Editing a minibinder against RlmH

The target is the rRNA large subunit m3Psi methyltransferase RlmH from Helicobacter bilis.

Target sequence: MQYYSKACKGFGATLSFFNLFNKKIQEAQKQDSNIAKQSYTMAFSKYLDKQSVLLDAEGEKLTSIGFSRMIESYSTQSGIIKFFIAGAFGFEKEVLEQHKTISLSTLTFSHEIAKIVLVEQIYRSLSIINKHPYHKL

Starting binder sequence: GRLSEAIKFQKEILEDNPDMSKKDKKMIRKQIKFLKYLKKTGSKHRLTLKDAMDVAREQLDSGGNIFIYLNVFN

Folding the sequences together gives this model.
């Protein structure tokens, strides 16, 4: 199996993963939820911009079609989208209010499952945008 | 172009986050190596949805603080 970036190159795209979990976050998570949320923001702050989409349970709920329209919109503008999944305690309210926020489902997912669902939706969107028939596994 | 910008961004994250775990730094270095390969070769390799999902599952990390950078060339 090749790197994940290679899979998305076949659709004129690359995906890269960054885990910014560090010792400050580990220590913050032992204290309380607000300190934990602040630590996630500190780790993300330099990379949060207009090309950022936050995943949160209270975000805008998108269908697969809605998700693909969002991807297509970013692709015609900058060609770059950054999807952020905060640690276990979630995002600070102020951060959610300052950025585009989406929800993948009304159901609560673990970080592992949310990541997989997100990647599947991205892949599906790329297939639609490239007018490629969706292939079942 | 777009691949050079992506490679630069990966390197900036390594420089910005020196206390990142060895596992996470290794992942970024692997991503850089792959992006450089694509830039050099202009690769047109195509992978299935299954392969993409298998990569995502290999990178599962409970309790992580992550972002996923999508770059669409068109």
């Amino acid at each position: 199996m090749q790197y994940y970036s290679k899979a998305c190159k076949g659709f004129g795209a690359t995906l890269s993963f960054f885990n910014l979990f560090n010792k400050k976050i580990q220590e913050a998570q032992k204290q309380d939820s607000n300190i934990a949320k602040q630590s996630y923001t500190m780790a993300f702050s330099k990379y949060l911009d207009k090309q950022s989409v936050l995943l949160d349970a209270e975000g805008e709920k998108l269908t697969s079609i809605g998700f693909s329209r969002m991807i297509e919109s970013y692709s015609t503008q900058s060609g770059i989208i950054k999807f952020f999944i905060a640690g276990a305690f979630g995002f600070e309210k102020e951060v959610l209010e300052q950025h585009k926020t989406i929800s993948l489902s009304t159901l609560t997912f673990s970080h592992e499952i949310a990541k997989i669902v997100l990647v599947e939706q991205i892949y599906r969107s790329l297939s639609i945008i490239n007018k490629h028939p969706y292939h079942k596994l | 172009g777009r691949l050079s910008e992506a490679i630069k961004f990966q390197k900036e994250i390594l420089e910005d986050n020196p206390d990142m775990s060895k596992k996470d730094k290794k992942m970024i270095r692997k991503q850089i190596k792959f992006l450089k390969y694509l830039k050099k070769t202009g690769s047109k390799h195509r992978l299935t949805l299954k392969d993409a999902m298998d990569v995502a599952r290999e990178q599962l990390d409970s309790g992580g603080n992550i972002f996923i950078y999508l770059n669409v060339f068109n």

Every structure and outcome here is a model's prediction, and none has been checked by experiment.

Problem: Is predicted binding enhanced by editing the binder from F to R at position 34?

Solution: Yes, enhanced. In the binder's second helix, F34 lies against target S5 and K6, whereas R34 finds no steady partner. Binder H45 gains a backbone hydrogen bond with target A13. The ring seems dispensable, though the contacts leave the gain largely unexplained. This variant replaces the starting design as the reference, the best design so far, on which new edits are made.

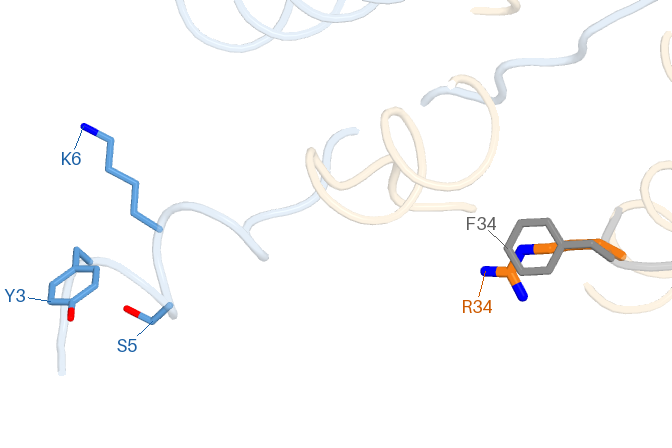
F to R at position 34 near target Y3, S5 and K6, with the old side chain gray, the new one orange and target residues blue. These views use one predicted model apiece and draw its polar contacts as dashes; some don't hold up in repeat predictions, and the text doesn't count them.

Problem: Quick question: do L to I at position 60, N to S at 65 and I to L at 66 improve modelled binding?

Solution: No, it gets worse. Position 60, in the third helix, keeps its contacts. In the following loop, binder N65 nestles among target F21, I25, Y40 and F44, but the shorter serine reaches only F44 of these. Binder L66 trades side-chain packing on target I85 for F18. An underfilled pocket is a plausible cost, although the edits cannot be separated.

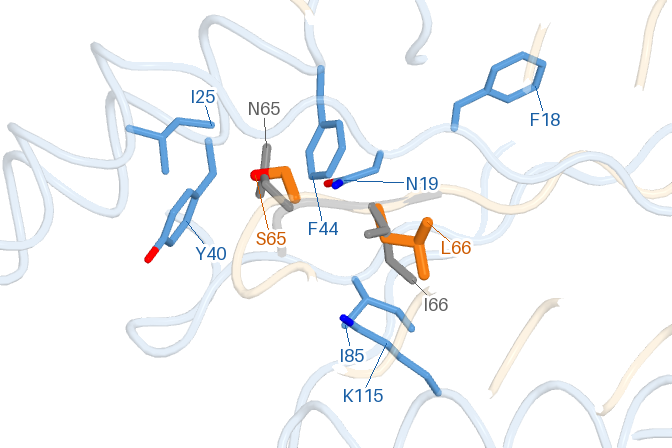
N to S at position 65 and I to L at 66, with target I25, Y40, F44 and I85.

Problem: Would you kindly say whether N to D at position 65 is predicted to improve on the reference?

Solution: No, a large step backward. Aspartate leaves the pocket around target F21, I25, Y40 and F44 and loses the backbone bonds to target N19 and L20, touching only A86 and G87. It is nearly the same size as asparagine, so the likely trouble in this pose is placing a charge among nonpolar side chains.

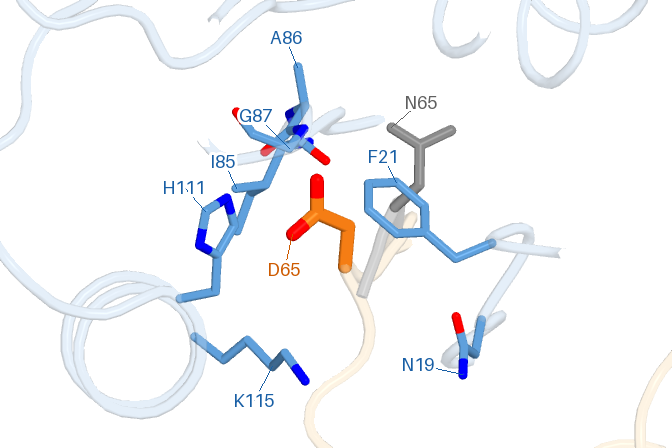
N to D at position 65, with target N19, F21, A86 and G87.

Problem: Is computed binding enhanced by N to Y at position 17, Q to N at 31 and R to L at 46?

Solution: No, greatly diminished. In the binder's first loop, N17 hydrogen-bonds to target Y47; tyrosine gives that up to lie against L20, N22 and A43. Shortening binder Q31, in the second helix, loses its bond to the backbone of target F17. Binder L46 adds contact with target F11. The new packing may not repay the lost polar bonds.

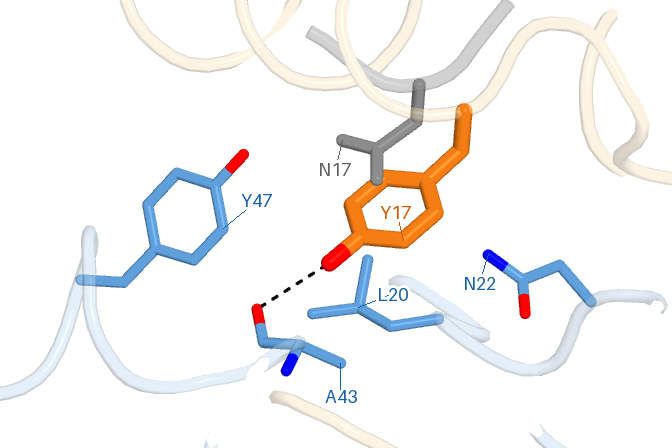
N to Y at position 17, with target L20, N22, A43 and Y47.

Problem: Do I to F at position 28 and L to F at 49 make the modelled binder hold on better?

Solution: No, much worse. Both helix positions keep their partners, target F18 and Y123 respectively. Elsewhere, binder H45 and N65 lose backbone bonds, and binder I66 loses packing on target I85. The larger rings reach nothing new and may nudge the binder out of place.

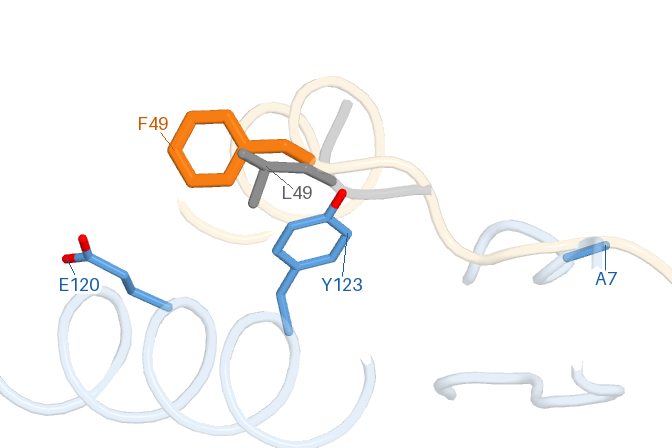
L to F at position 49, with target A7, E120 and Y123.

Problem: Is the variant with R to K at position 46, N to G at 65 and L to A at 70 a predicted improvement?

Solution: No, a major step backward. Binder K46 still touches target G10, but glycine empties the pocket that N65 occupies. On the binder's strand, L70 sits among target L15, I71, I81 and I122, and alanine loses all that packing. Both positions also switch backbone partners. Stripping two anchoring side chains probably unsettles the strand.

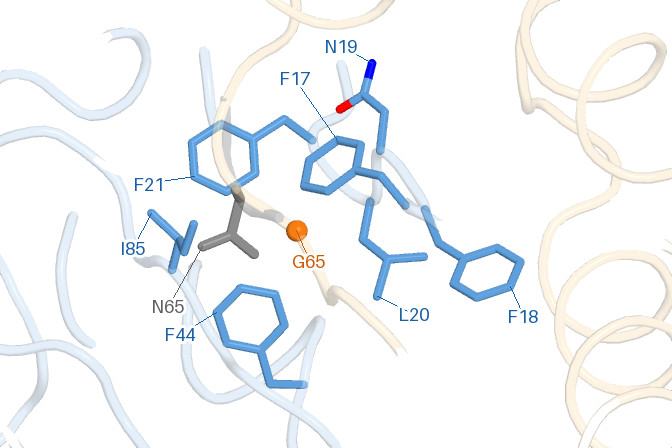
N to G at position 65, with target L20, F21, F44 and I85.

Problem: Is predicted binding enhanced by R to M at position 46 and S to M at 62?

Solution: No, essentially unaltered. Binder M46, in a loop, adds target F11 to its contact with G10. Position 62, in the third helix, only grazes target E112 with either side chain. Both sites appear peripheral here, and the reference stays.

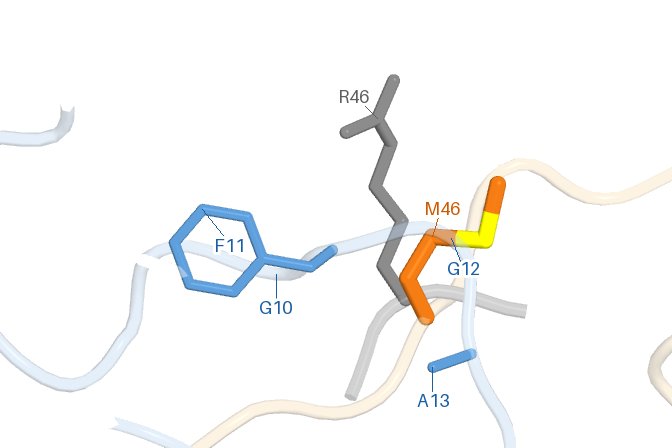
R to M at position 46, with target G10 and F11.

Problem: Quick question: does N to L at position 71 raise modelled binding?

Solution: No, it stays about the same, although the pose shifts. Binder N71 pairs with the backbone of target T14. Leucine instead pairs with target I81 and settles among L15, I71 and I122, the site previously held by binder L70, suggesting the strand slides by one residue. The first helix gains contacts while the second loses some, perhaps evening things out. The edit is not kept.

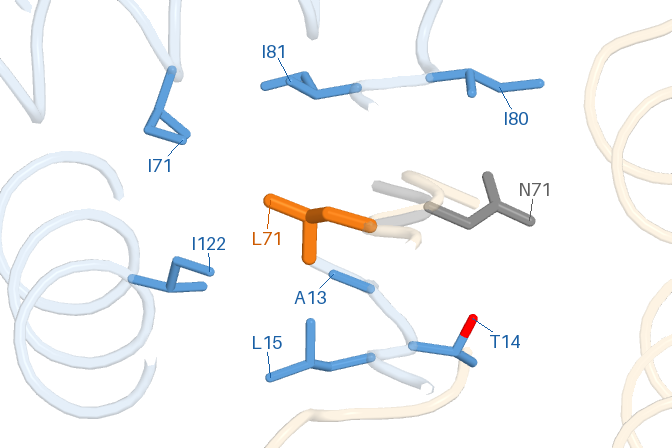
N to L at position 71, with target T14, L15, I71, I81 and I122.

Problem: Would you expect E to K at position 12 to improve on the reference?

Solution: No, the two are predicted to be roughly equal. In the binder's first helix, E12 only brushes target K46, and lysine only brushes target Y47. With so little contact, reversing the charge seems to matter little.

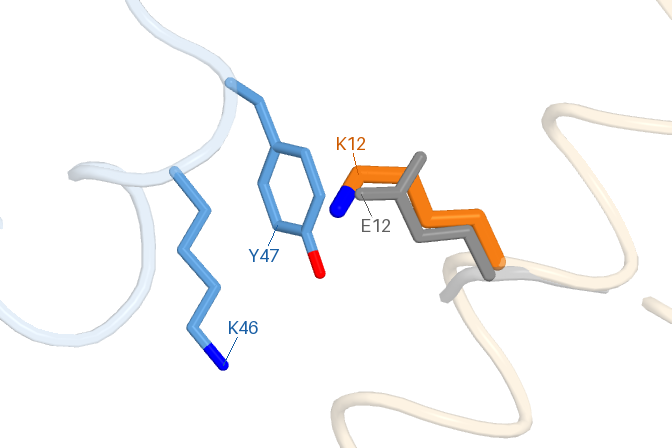
E to K at position 12, with target K46 and Y47.

Problem: Is computed binding enhanced by Q to A at position 59 together with N to L at 71?

Solution: Yes, enhanced, and both edits enter the reference. The pose shifts again, with binder L71 among target L15, I71, I81 and I122. In the third helix, A59 retains the glutamine's packing on target F17 and its backbone bond to K115. Since the leucine alone changes little, alanine appears to make the difference in this pairing. It may leave more room for the shifted strand, though its contacts do not show why.

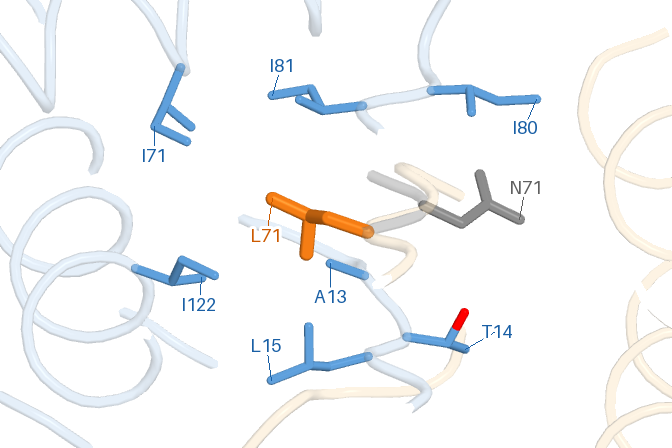
N to L at position 71, with target L15, I71, I81 and I122.

Problem: Do E to V at position 5, A to Y at 56 and F to G at 73 help modelled binding?

Solution: No, it falls sharply, and the binder cannot be placed reliably. In the reference, binder E5 hydrogen-bonds to target Q51, and A56 rests against target V119. Near the strand's end, binder F73 lies among target F11, I71, I81 and L126. Removing that ring, crowding V119 or losing the bond could each contribute.

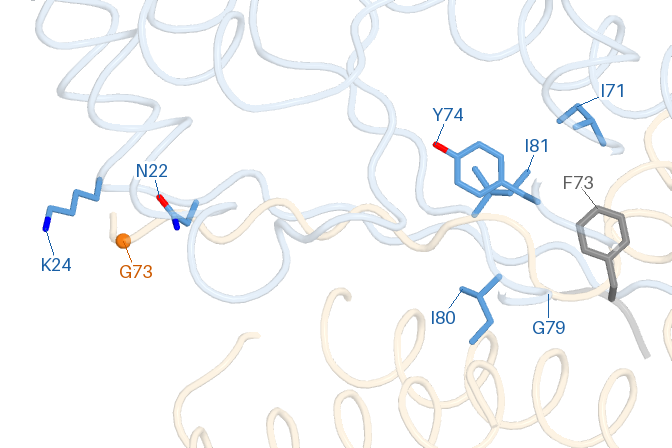
F to G at position 73, with the variant overlaid on the earlier pose near target I71, G79 and I81.

Problem: Could you say whether F to R at position 9, I to L at 13 and L to F at 60 are predicted to improve on the reference?

Solution: No, a big step backward. In the binder's first helix, F9 and I13 cover target F18 and Y47. R9 abandons them for a salt bridge to target D49 and a bond to Q51, close to the like charge of K82. Binder L13 keeps only Y47, while F60 keeps the leucine's partners. Binder D16 also loses its salt bridge to target K46. Uncovering the aromatic patch probably outweighs the new polar contacts.

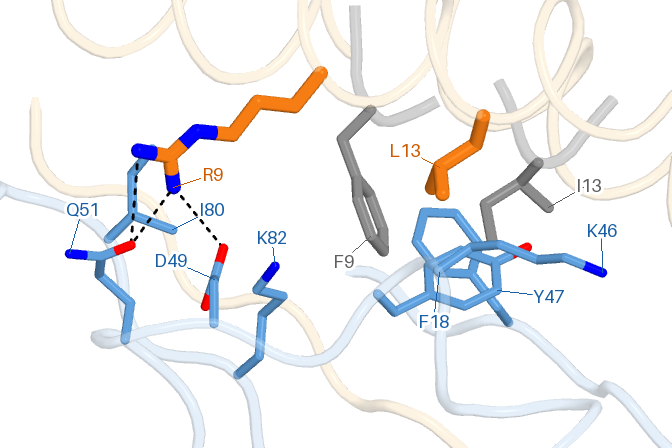
F to R at position 9 and I to L at 13, with target F18, Y47, D49 and K82.

Problem: Is predicted binding enhanced by N to I at position 65?

Solution: No, diminished. In the current reference, binder N65 lies outside its original pocket, beside target F21 and H111. Isoleucine moves back in among target I25, Y40 and F44, and the pose shifts. Binder R2 and E5 lose packing on target I80, and binder F9 loses target K82. A good local fit seemingly pulls the binder out of a better overall arrangement.

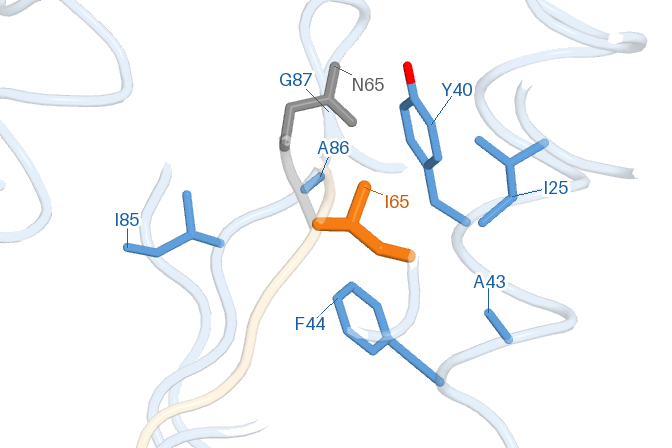
N to I at position 65, with target I25, Y40, F44 and A86.

Problem: Quick question: do R to K at position 2 and D to E at 24 strengthen modelled binding?

Solution: No, it stays about the same. At the binder's start, lysine touches target G79 and I80 just as arginine does. In the second helix, the longer E24 reaches target N19 for a hydrogen bond, while binder F73 loses contact with target F11. These conservative edits bring no clear net gain and are left behind.

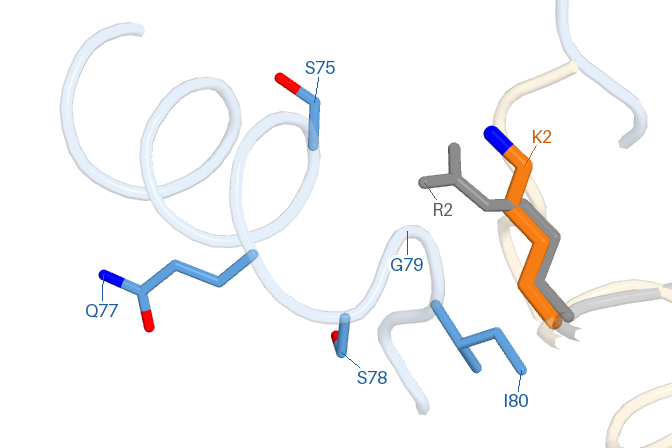
R to K at position 2, with target G79 and I80.

Problem: Is the variant with L to F at position 47, N to D at 65 and L to M at 70 a predicted improvement on the reference?

Solution: Yes, an improvement, and all three edits are carried forward. In the loop before the third helix, binder F47 extends the leucine's contact with target L15 to Y123 and L126. Binder M70 adds target I80 to F18 and K82. Binder D65 hydrogen-bonds to target H111. Aspartate hurt earlier, but the shift has given this position a polar neighbor, which plausibly makes the charge acceptable. No single edit can take the credit.

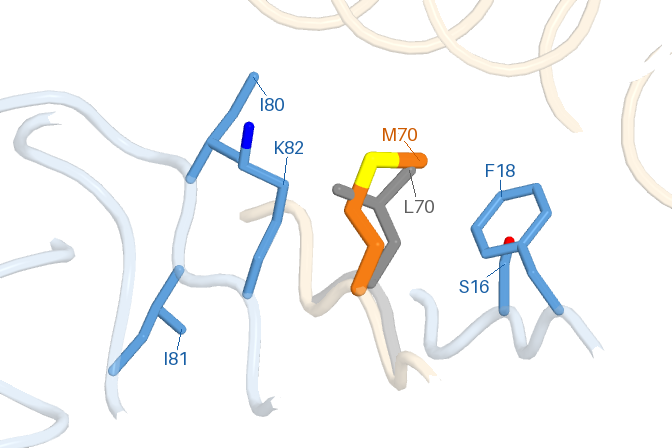
L to M at position 70, with target F18, I80 and K82.

Problem: Is computed binding enhanced by A to V at position 56, Y to F at 69 and L to R at 71?

Solution: No, diminished. Binder V56 adds contact with target I116. On the strand, F69 lacks the hydroxyl that bonds binder Y69 to the backbone of target K115. Binder R71 keeps its backbone pairing but packs only against target I122, losing L15, I71 and I81. The missing bond and a charge at a nonpolar site are both likely costs.

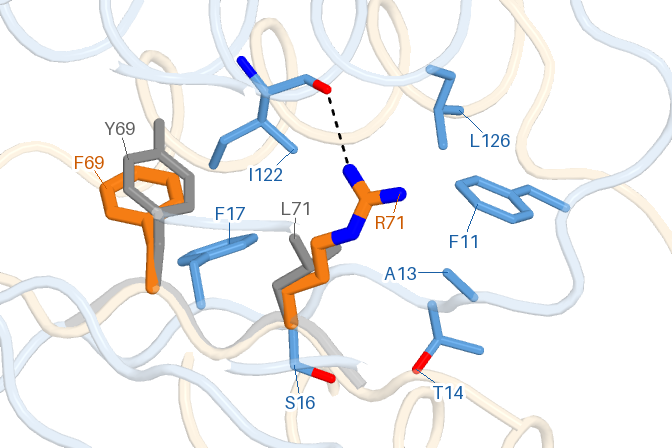
Y to F at position 69 and L to R at 71, with target F17, I122 and L126.

The best design overall carries F to R at position 34, L to F at 47, Q to A at 59, N to D at 65, L to M at 70 and N to L at 71. It is predicted to bind far better than the start, with a confidently modelled interface.

Final binder sequence: GRLSEAIKFQKEILEDNPDMSKKDKKMIRKQIKRLKYLKKTGSKHRFTLKDAMDVAREALDSGGDIFIYMLVFN

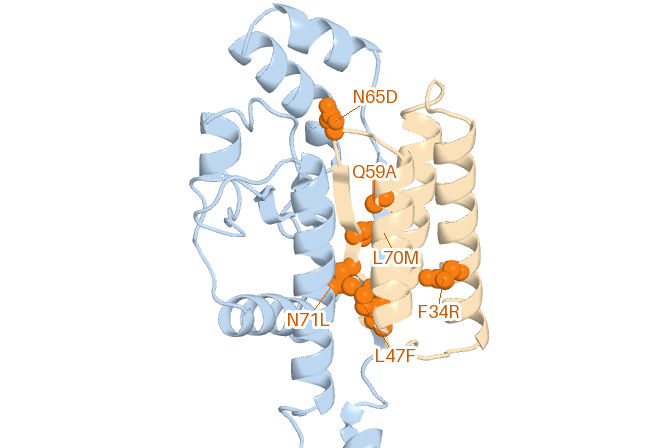
The final complex, with the target pale blue, the binder pale orange and side chains that differ from the start as orange spheres.

The predictions favor a binder strand that pairs its backbone with the target on both sides, along G12 to L20 and G79 to I85. Its anchors are largely nonpolar: binder I66 in the pocket by target Y40 and F44, L71 against target I81 and I122, and F73 near target F11 and L126. Binder Y69 supplies both a ring and a hydroxyl near target K115.

Around the strand, the favored design covers target F18 and Y47 with binder F9 and I13, reaches target Y123 with binder F47, and keeps position 59 small. Polar groups belong where they have partners, as with binder D16 at target K46 and binder D65 at target H111. The predictions argue against charges in nonpolar pockets, shrunken anchors and added bulk that reaches nothing new. They also suggest checking how the strand lines up before choosing a side chain, since a one-residue slide changes what a position needs.